Designing a minibinder against a Bacteroidota glycolipid-binding domain-containing protein

A surface made of beta strands poses a problem of mixed chemistry. Nonpolar and aromatic side chains lie beside polar and charged ones, and a binder must cover the former without stripping the latter of water and leaving them unpaired. Our target, a glycolipid-binding domain-containing protein from Bacteroidota, presents such a surface, and a 69-residue minibinder meets it with two helices.

Target sequence: MNLIVWRGLFYKSWEHCKIEKQADMLAVESIIVGNHQGKIYNVSYVLKINAEWCVQEFEITSEIDGVTAVVLGKEQGEEWLINDQLRSEFRGLHYIDISVTPLTNSLPINNLHMAIGEQHVIDVLYIDILANDLKAVKQRYSRISKDQYLYENCDSDFSSIIQVDAKGIVKSYPGLFEVVAENVAK

Starting binder sequence: ELTIEERFIVLAAQVFRKHAGPNFPEAFFEFLKYYLGDDYDYDKLPDFDDLQNMSDEELEDAILDFLRQ

All structures and outcomes here are computed from models of the interface, and none is measured. Each variant is built from the running best, initially the starting binder, and replacements always refer to binder residues.

1. H19K replaces His19 of helix 1, which lies against target His16, Lys18, Glu29, Ser30 and Ile31 and hydrogen-bonds with Lys18 and Glu29. The mutant is predicted to bind the target about as the running best does, and is not kept. Lys19 retains only the contact with target Ile31, which suggests that the histidine's wider network contributes little net benefit.

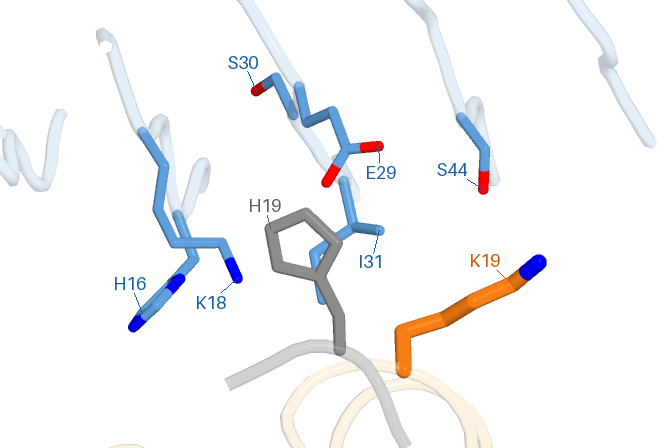
H19K is shown with the old side chain in gray, the new one in orange, and target residues, including His16, Lys18 and Ile31, in blue. Only one of the repeated predictions is pictured each time, with dashes for its possible hydrogen bonds; the text goes by what most predictions agree on, which may be fewer bonds.

2. F8Y, F16R and A20H all fall on helix 1. Phe8 covers target Val33, Gly34, Asn35 and Ile40; Phe16 meets target Trp14, His16, Ile31 and Val33; and Ala20 touches target His16. The computation places this variant below the running best. No reliable bound arrangement emerges, so its contacts cannot be read. Putting charged arginine on a largely nonpolar patch is a plausible cost, but the three effects cannot be separated.

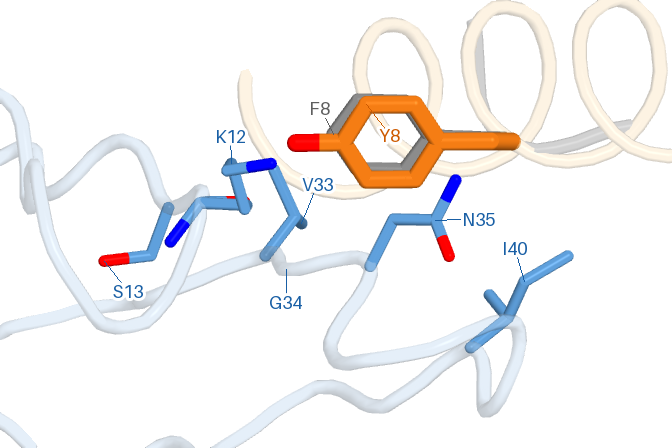
F8Y is laid onto the earlier design's pose, near target Val33, Gly34, Asn35 and Ile40.

3. H19Y comes with A27N and Y35D on helix 2. His19 holds the network described above, while Ala27 only grazes target Trp14 and His16, and Tyr35 scarcely reaches target Asn35. In the model, these replacements render the binder far stickier toward the target, and all are carried forward. Tyr19 keeps the histidine's contacts and adds a hydrogen bond to the backbone of target Ser30. Asn27 touches target Val5 and hydrogen-bonds to target His16 and Asn183, and Asp35 forms a salt bridge with target Arg7. New polar pairings probably help, although the whole binder also shifts and no single replacement can claim the gain.

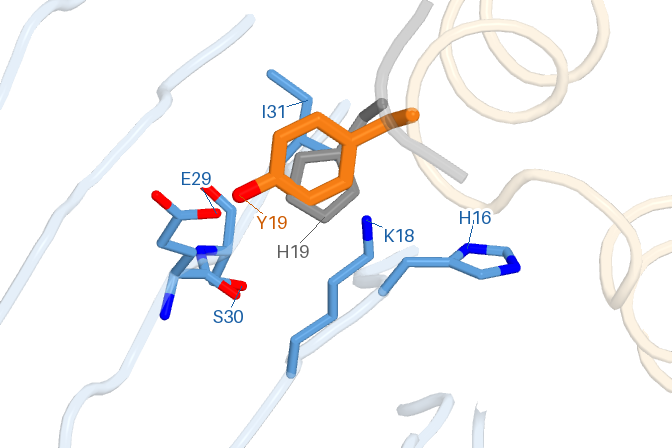
H19Y is shown with target His16, Lys18, Glu29, Ser30 and Ile31.

4. F8S and A20D replace a ring that now spans target Ser13, Trp14, Val33, Gly34 and Asn35, and a methyl group beside target His16. Benchmarked against the running best, the variant ranks lower for predicted binding. Ser8 hydrogen-bonds to target Asn35, and Asp20 to target His16. These bonds apparently fail to repay the lost aromatic packing and the cost of taking polar groups out of water.

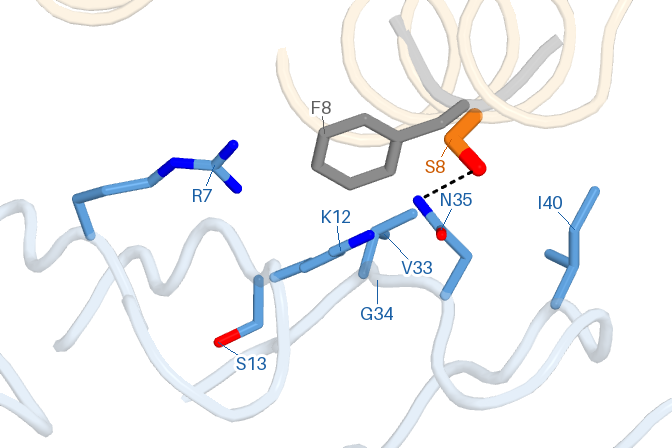
F8S appears among target residues including Ser13, Val33, Gly34 and Asn35.

5. A20L, made alone, replaces the alanine resting on target His16. The mutant is expected to bind more avidly than the running best, and takes its place. Leu20 still contacts that histidine, but the binder moves, bringing its Ile4 onto target Gly38 and its Phe8 and Leu11 onto target Ile40 while giving up some other contacts. The gain belongs to this replacement, perhaps through fuller nonpolar packing or the reseating of helix 1.

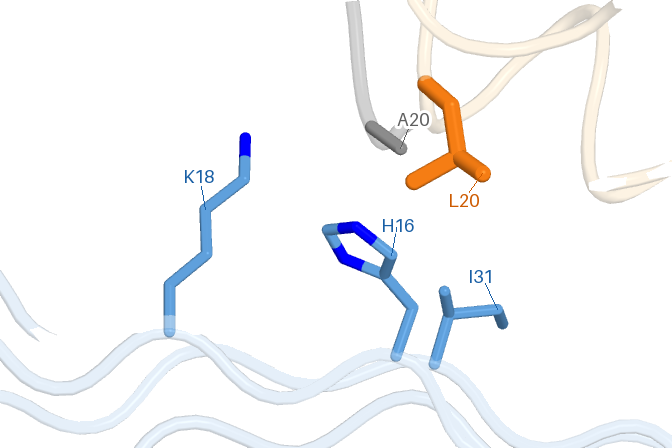
A20L is shown beside target His16, Lys18 and Ile31.

6. F8Y adds a hydroxyl to the ring over target Val33, Gly34, Asn35 and Ile40, and N27T replaces an amide now hydrogen-bonded to target Trp14. The prediction puts the pair below the running best. Tyr8 trades target Ile40 for Lys12 and Trp14, hydrogen-bonding to the latter, while Thr27 simply rests on target His16. The shorter threonine may be unable to do asparagine's job, though the relocated ring could also be responsible.

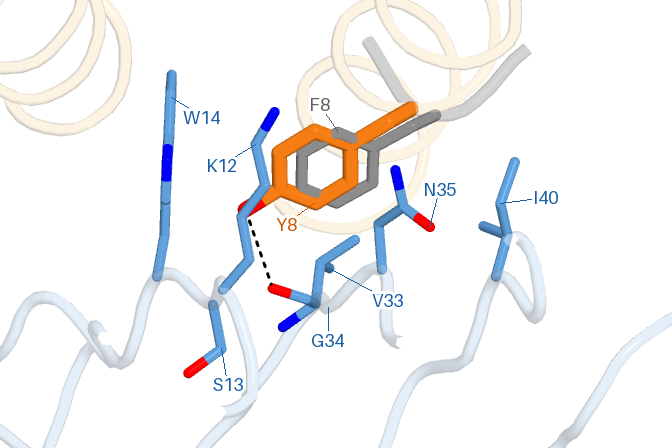
F8Y is drawn with target residues including Lys12, Trp14, Val33 and Ile40.

7. F8Y returns with E30L on helix 2. Phe8 starts on the same patch, and Glu30 only brushes target Trp14. Together they make the modelled binder stickier, and both are kept. Tyr8 preserves the phenylalanine's contacts, and Leu30 settles against target Trp14 and Val180, although binder Tyr34 loses a hydrogen bond to target Glu178. Leucine suits those nonpolar neighbors better than a carboxylate does, a likely explanation that this pairing cannot prove.

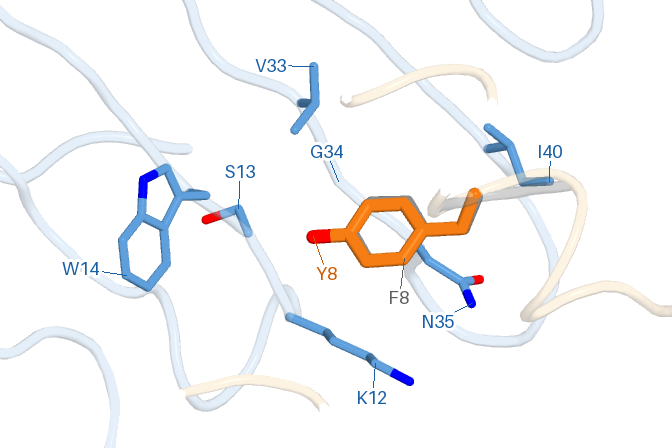
F8Y is shown near target Val33, Gly34, Asn35 and Ile40.

8. I4V shortens a helix 1 residue touching target Gly38 and Ile40, and N27M replaces an asparagine that now sits just at the edge of target Val5 and His16. Against the running best, the variant ranks about equally for predicted binding and is set aside. Val4 keeps both contacts, and Met27 leans on target His16, so the packing probably changes too little to matter.

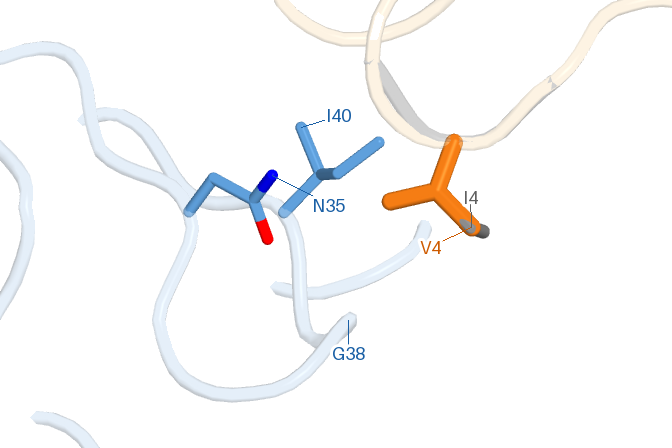
I4V appears with target Asn35, Gly38 and Ile40.

9. I4V is now paired with Y34Q. Ile4 touches target Gly38 and Ile40, and Tyr34 on helix 2 lies against target Arg7, Trp14 and Val180. This mutant is predicted to bind less avidly than the running best. Val4 again holds its contacts, whereas Gln34 hydrogen-bonds to target Arg7 and touches Trp14 but misses Val180. Reduced aromatic coverage may be a cost in this particular combination.

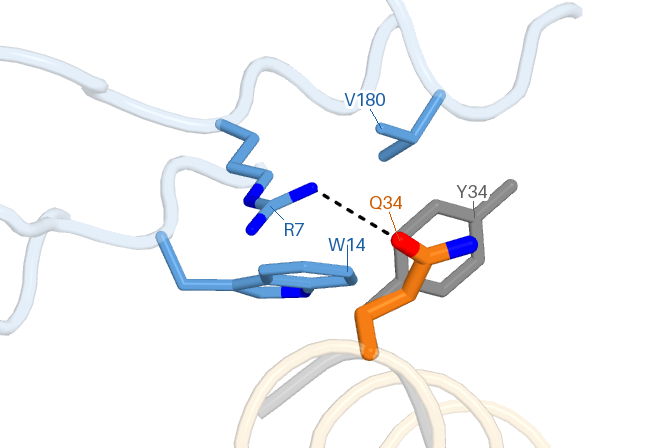
Y34Q is shown with target Arg7, Trp14 and Val180.

10. L11M, F16I and F31V exchange nonpolar residues. On helix 1, Leu11 touches target Ile40 and Phe16 touches target Trp14 and Val33; on helix 2, Phe31 also meets that tryptophan. The calculation places the variant level with the running best, which stays. Ile16 has no lasting contact, but Met11 extends across target Val33, Ile40, Tyr41 and Asn42, and Val31 still reaches target Trp14. Gains and losses may cancel.

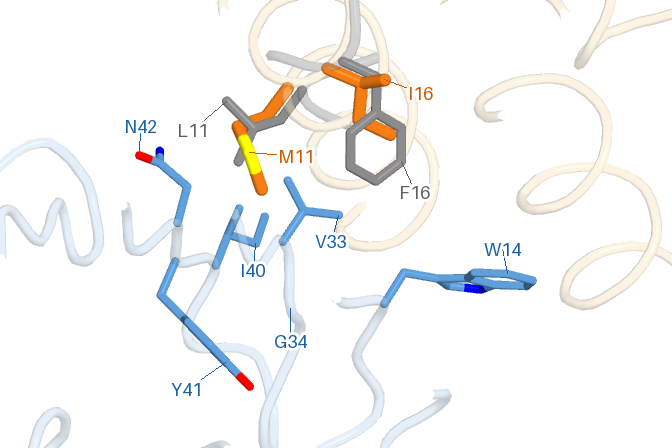
L11M and F16I are drawn near target Trp14, Val33, Ile40, Tyr41 and Asn42.

11. Y19H restores histidine where tyrosine now touches target Ile31 and Ser44, and N23D changes a helix 2 residue with no persistent target partner. The pair renders the binder stickier in the prediction and is carried forward. His19 contacts only target Ile31, and Asp23 just skims target His16 and Ala185, which explains little. The benefit may be indirect, since binder Leu20 gains target Ile31, and binder Asn27 meets target His16 and hydrogen-bonds to target Trp14.

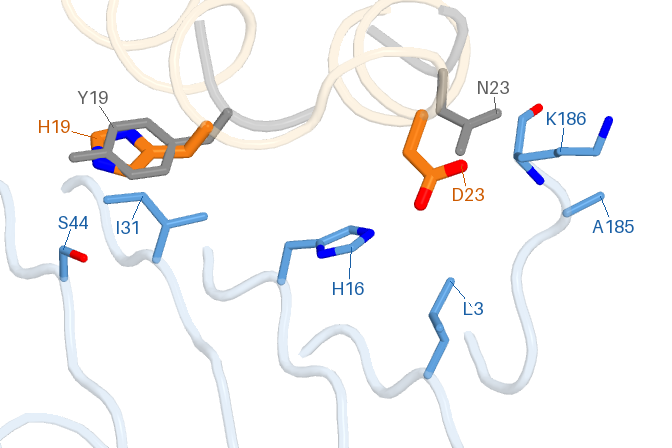
Y19H and N23D are shown near target His16, Ile31, Ser44 and Ala185.

12. A12E replaces a helix 1 alanine that sits on target Val33. Compared with the running best, it ranks about equally for computed binding and is not adopted. Glu12 makes only glancing contact with target Trp14 and Val33. Binder Asn27 loses its hydrogen bond to target Trp14 while binder Asp35 gains one, so rearrangement seems to absorb the change.

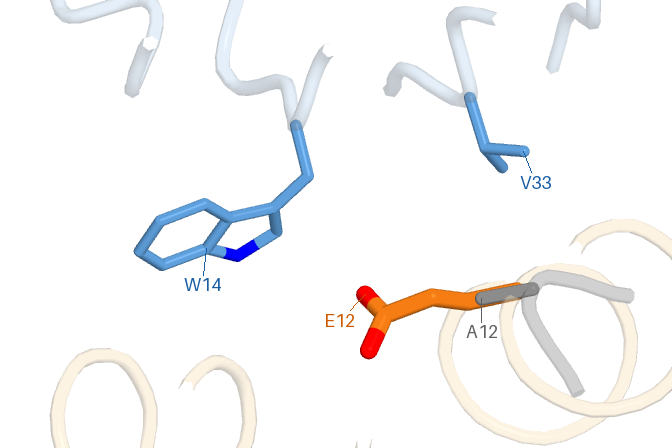
A12E appears beside target Trp14 and Val33.

13. R7L, H19M and L20G alter helix 1, where binder Arg7 touches target Ile40, His19 touches target Ile31, and Leu20 spans target His16 and Ile31. The mutant is expected to bind far less avidly than the running best. Leu7 keeps its partner and Met19 makes broad contacts, but Gly20 hardly reaches target His16, and binder Asn27 lets go of target Trp14 and His16. Glycine removes packing and tends to destabilize helices, making it a reasonable suspect given A20L, though it is not tested alone.

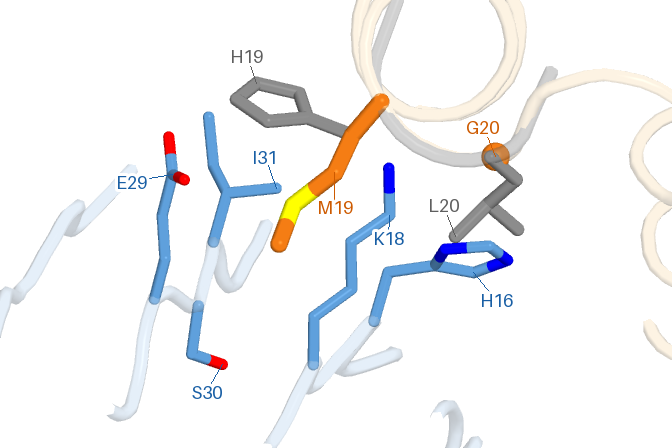
H19M and L20G are shown near target His16, Lys18 and Ile31, with the old binder laid onto the new pose.

14. I4E and Y34N replace the isoleucine on target Gly38 and the tyrosine on target Arg7, Trp14 and Val180. Modelling places the pair level with the running best, and neither is kept. Glu4 hydrogen-bonds to target Asn35, and Asn34 hydrogen-bonds to target Arg7 while touching Trp14. Gln34 makes the same contacts in variant 9 yet fares worse, so the new bond from Glu4 may compensate here, or the ring may matter less in this background.

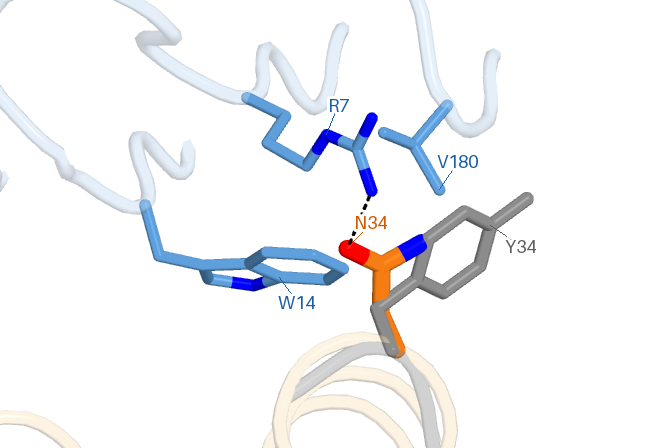
Y34N is drawn with target Arg7, Trp14 and Val180.

15. L11I moves the branch point of a side chain lying on target Val33 and Ile40. It leaves the modelled binder about as sticky as before, and leucine stays. Ile11 keeps only target Ile40, perhaps at little cost because other binder residues also cover target Val33.

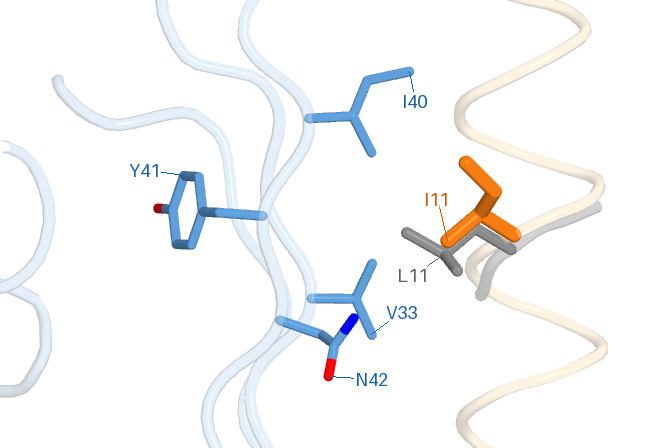
L11I is shown with target Val33, Ile40, Tyr41 and Asn42.

16. I4V, this time alone, trims the isoleucine next to target Gly38. Benchmarked against the running best, it ranks about equally for predicted binding and is not retained. Val4 touches target Gly38 and Ile40, so the extra methyl group seems dispensable. This points toward Y34Q as the cost in variant 9, although the backgrounds differ.

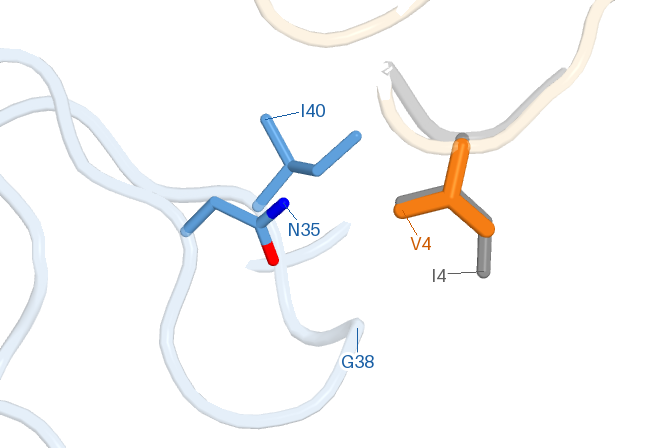
I4V is drawn beside target Asn35, Gly38 and Ile40.

17. Y8A and D35W replace the ring over target Val33, Gly34, Asn35 and Ile40 and the aspartate now salt-bridged to target Lys12. The mutant is predicted to bind far less avidly than the running best. Ala8 reaches only target Ile40, Trp35 lies against target Lys12 and Ser13 without a charge pairing, and binder Asn27 loses its bond to target Trp14. Both the uncovered patch and the missing salt bridge could contribute.

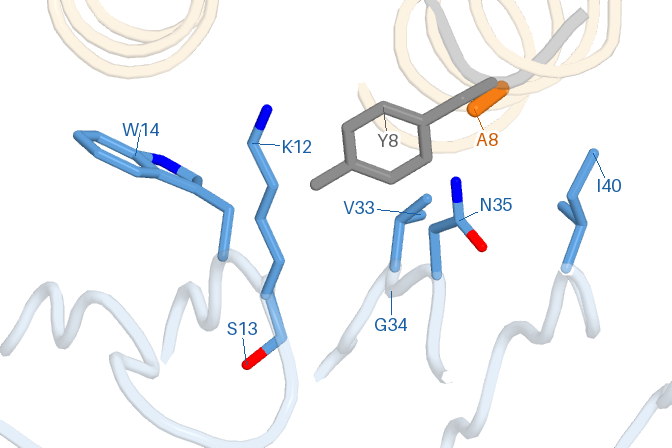
Y8A appears near target Val33, Gly34, Asn35 and Ile40.

18. D23H and D35I replace two aspartates, the first on the fringe of target His16 and Ala185, the second paired with target Lys12. The computation places the variant below the running best. Neither new side chain holds a target contact, and binder Asn27 again loses its bond to target Trp14. As in variant 17, the loss of charge pairing is a plausible cause, but it is not isolated.

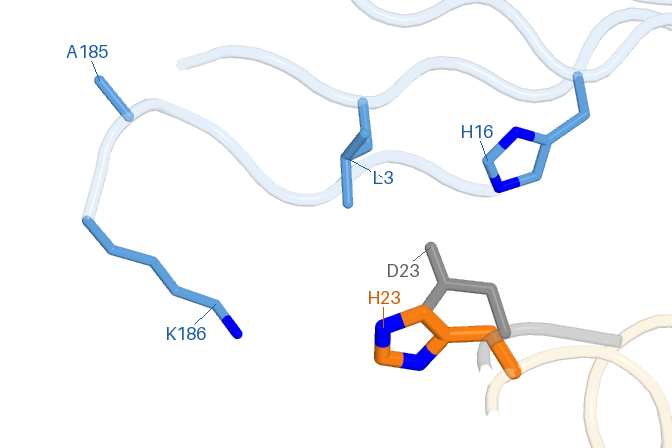
D23H is shown with target Leu3, His16, Ala185 and Lys186.

The best design overall is variant 11, which carries F8Y, A20L, N23D, A27N, E30L and Y35D, with position 19 back at histidine. It ranks far above the start for predicted binding, and its interface is modelled with confidence.

Final binder sequence: ELTIEERYIVLAAQVFRKHLGPDFPENFFLFLKYDLGDDYDYDKLPDFDDLQNMSDEELEDAILDFLRQ

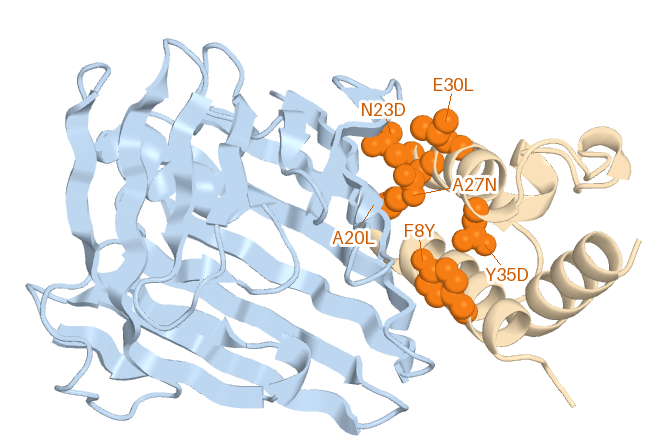
The final complex shows the target in pale blue and the binder in pale orange, with side chains that differ from the start as orange spheres.

What does this target want from a binder? On helix 1, the predictions favor a largely nonpolar face over target Ile31, Val33 and Ile40. It comprises an aromatic ring at binder position 8, either phenylalanine or tyrosine, hydrophobic residues at 11, 15 and 16, and leucine at 20 against target His16. That leucine is the only gain traced to a single replacement.

On helix 2, the predictions favor surrounding target Trp14 with binder Leu30, Phe31 and Tyr34, while binder Asn27 offers it a hydrogen bond. They also favor aspartate at position 35, within reach of target Lys12 or Arg7. Binder Asp23 accompanies a gain but has no clear contact to explain it.

Binder positions 4, 11, 12 and 19 each accept a single replacement with little predicted effect. The changes to avoid, all inferred from combined replacements, are a small residue at 8, arginine at 16, glycine or a polar residue at 20, and loss of the acid at 35. In these models, a new hydrogen bond is an unreliable substitute for well-placed nonpolar packing.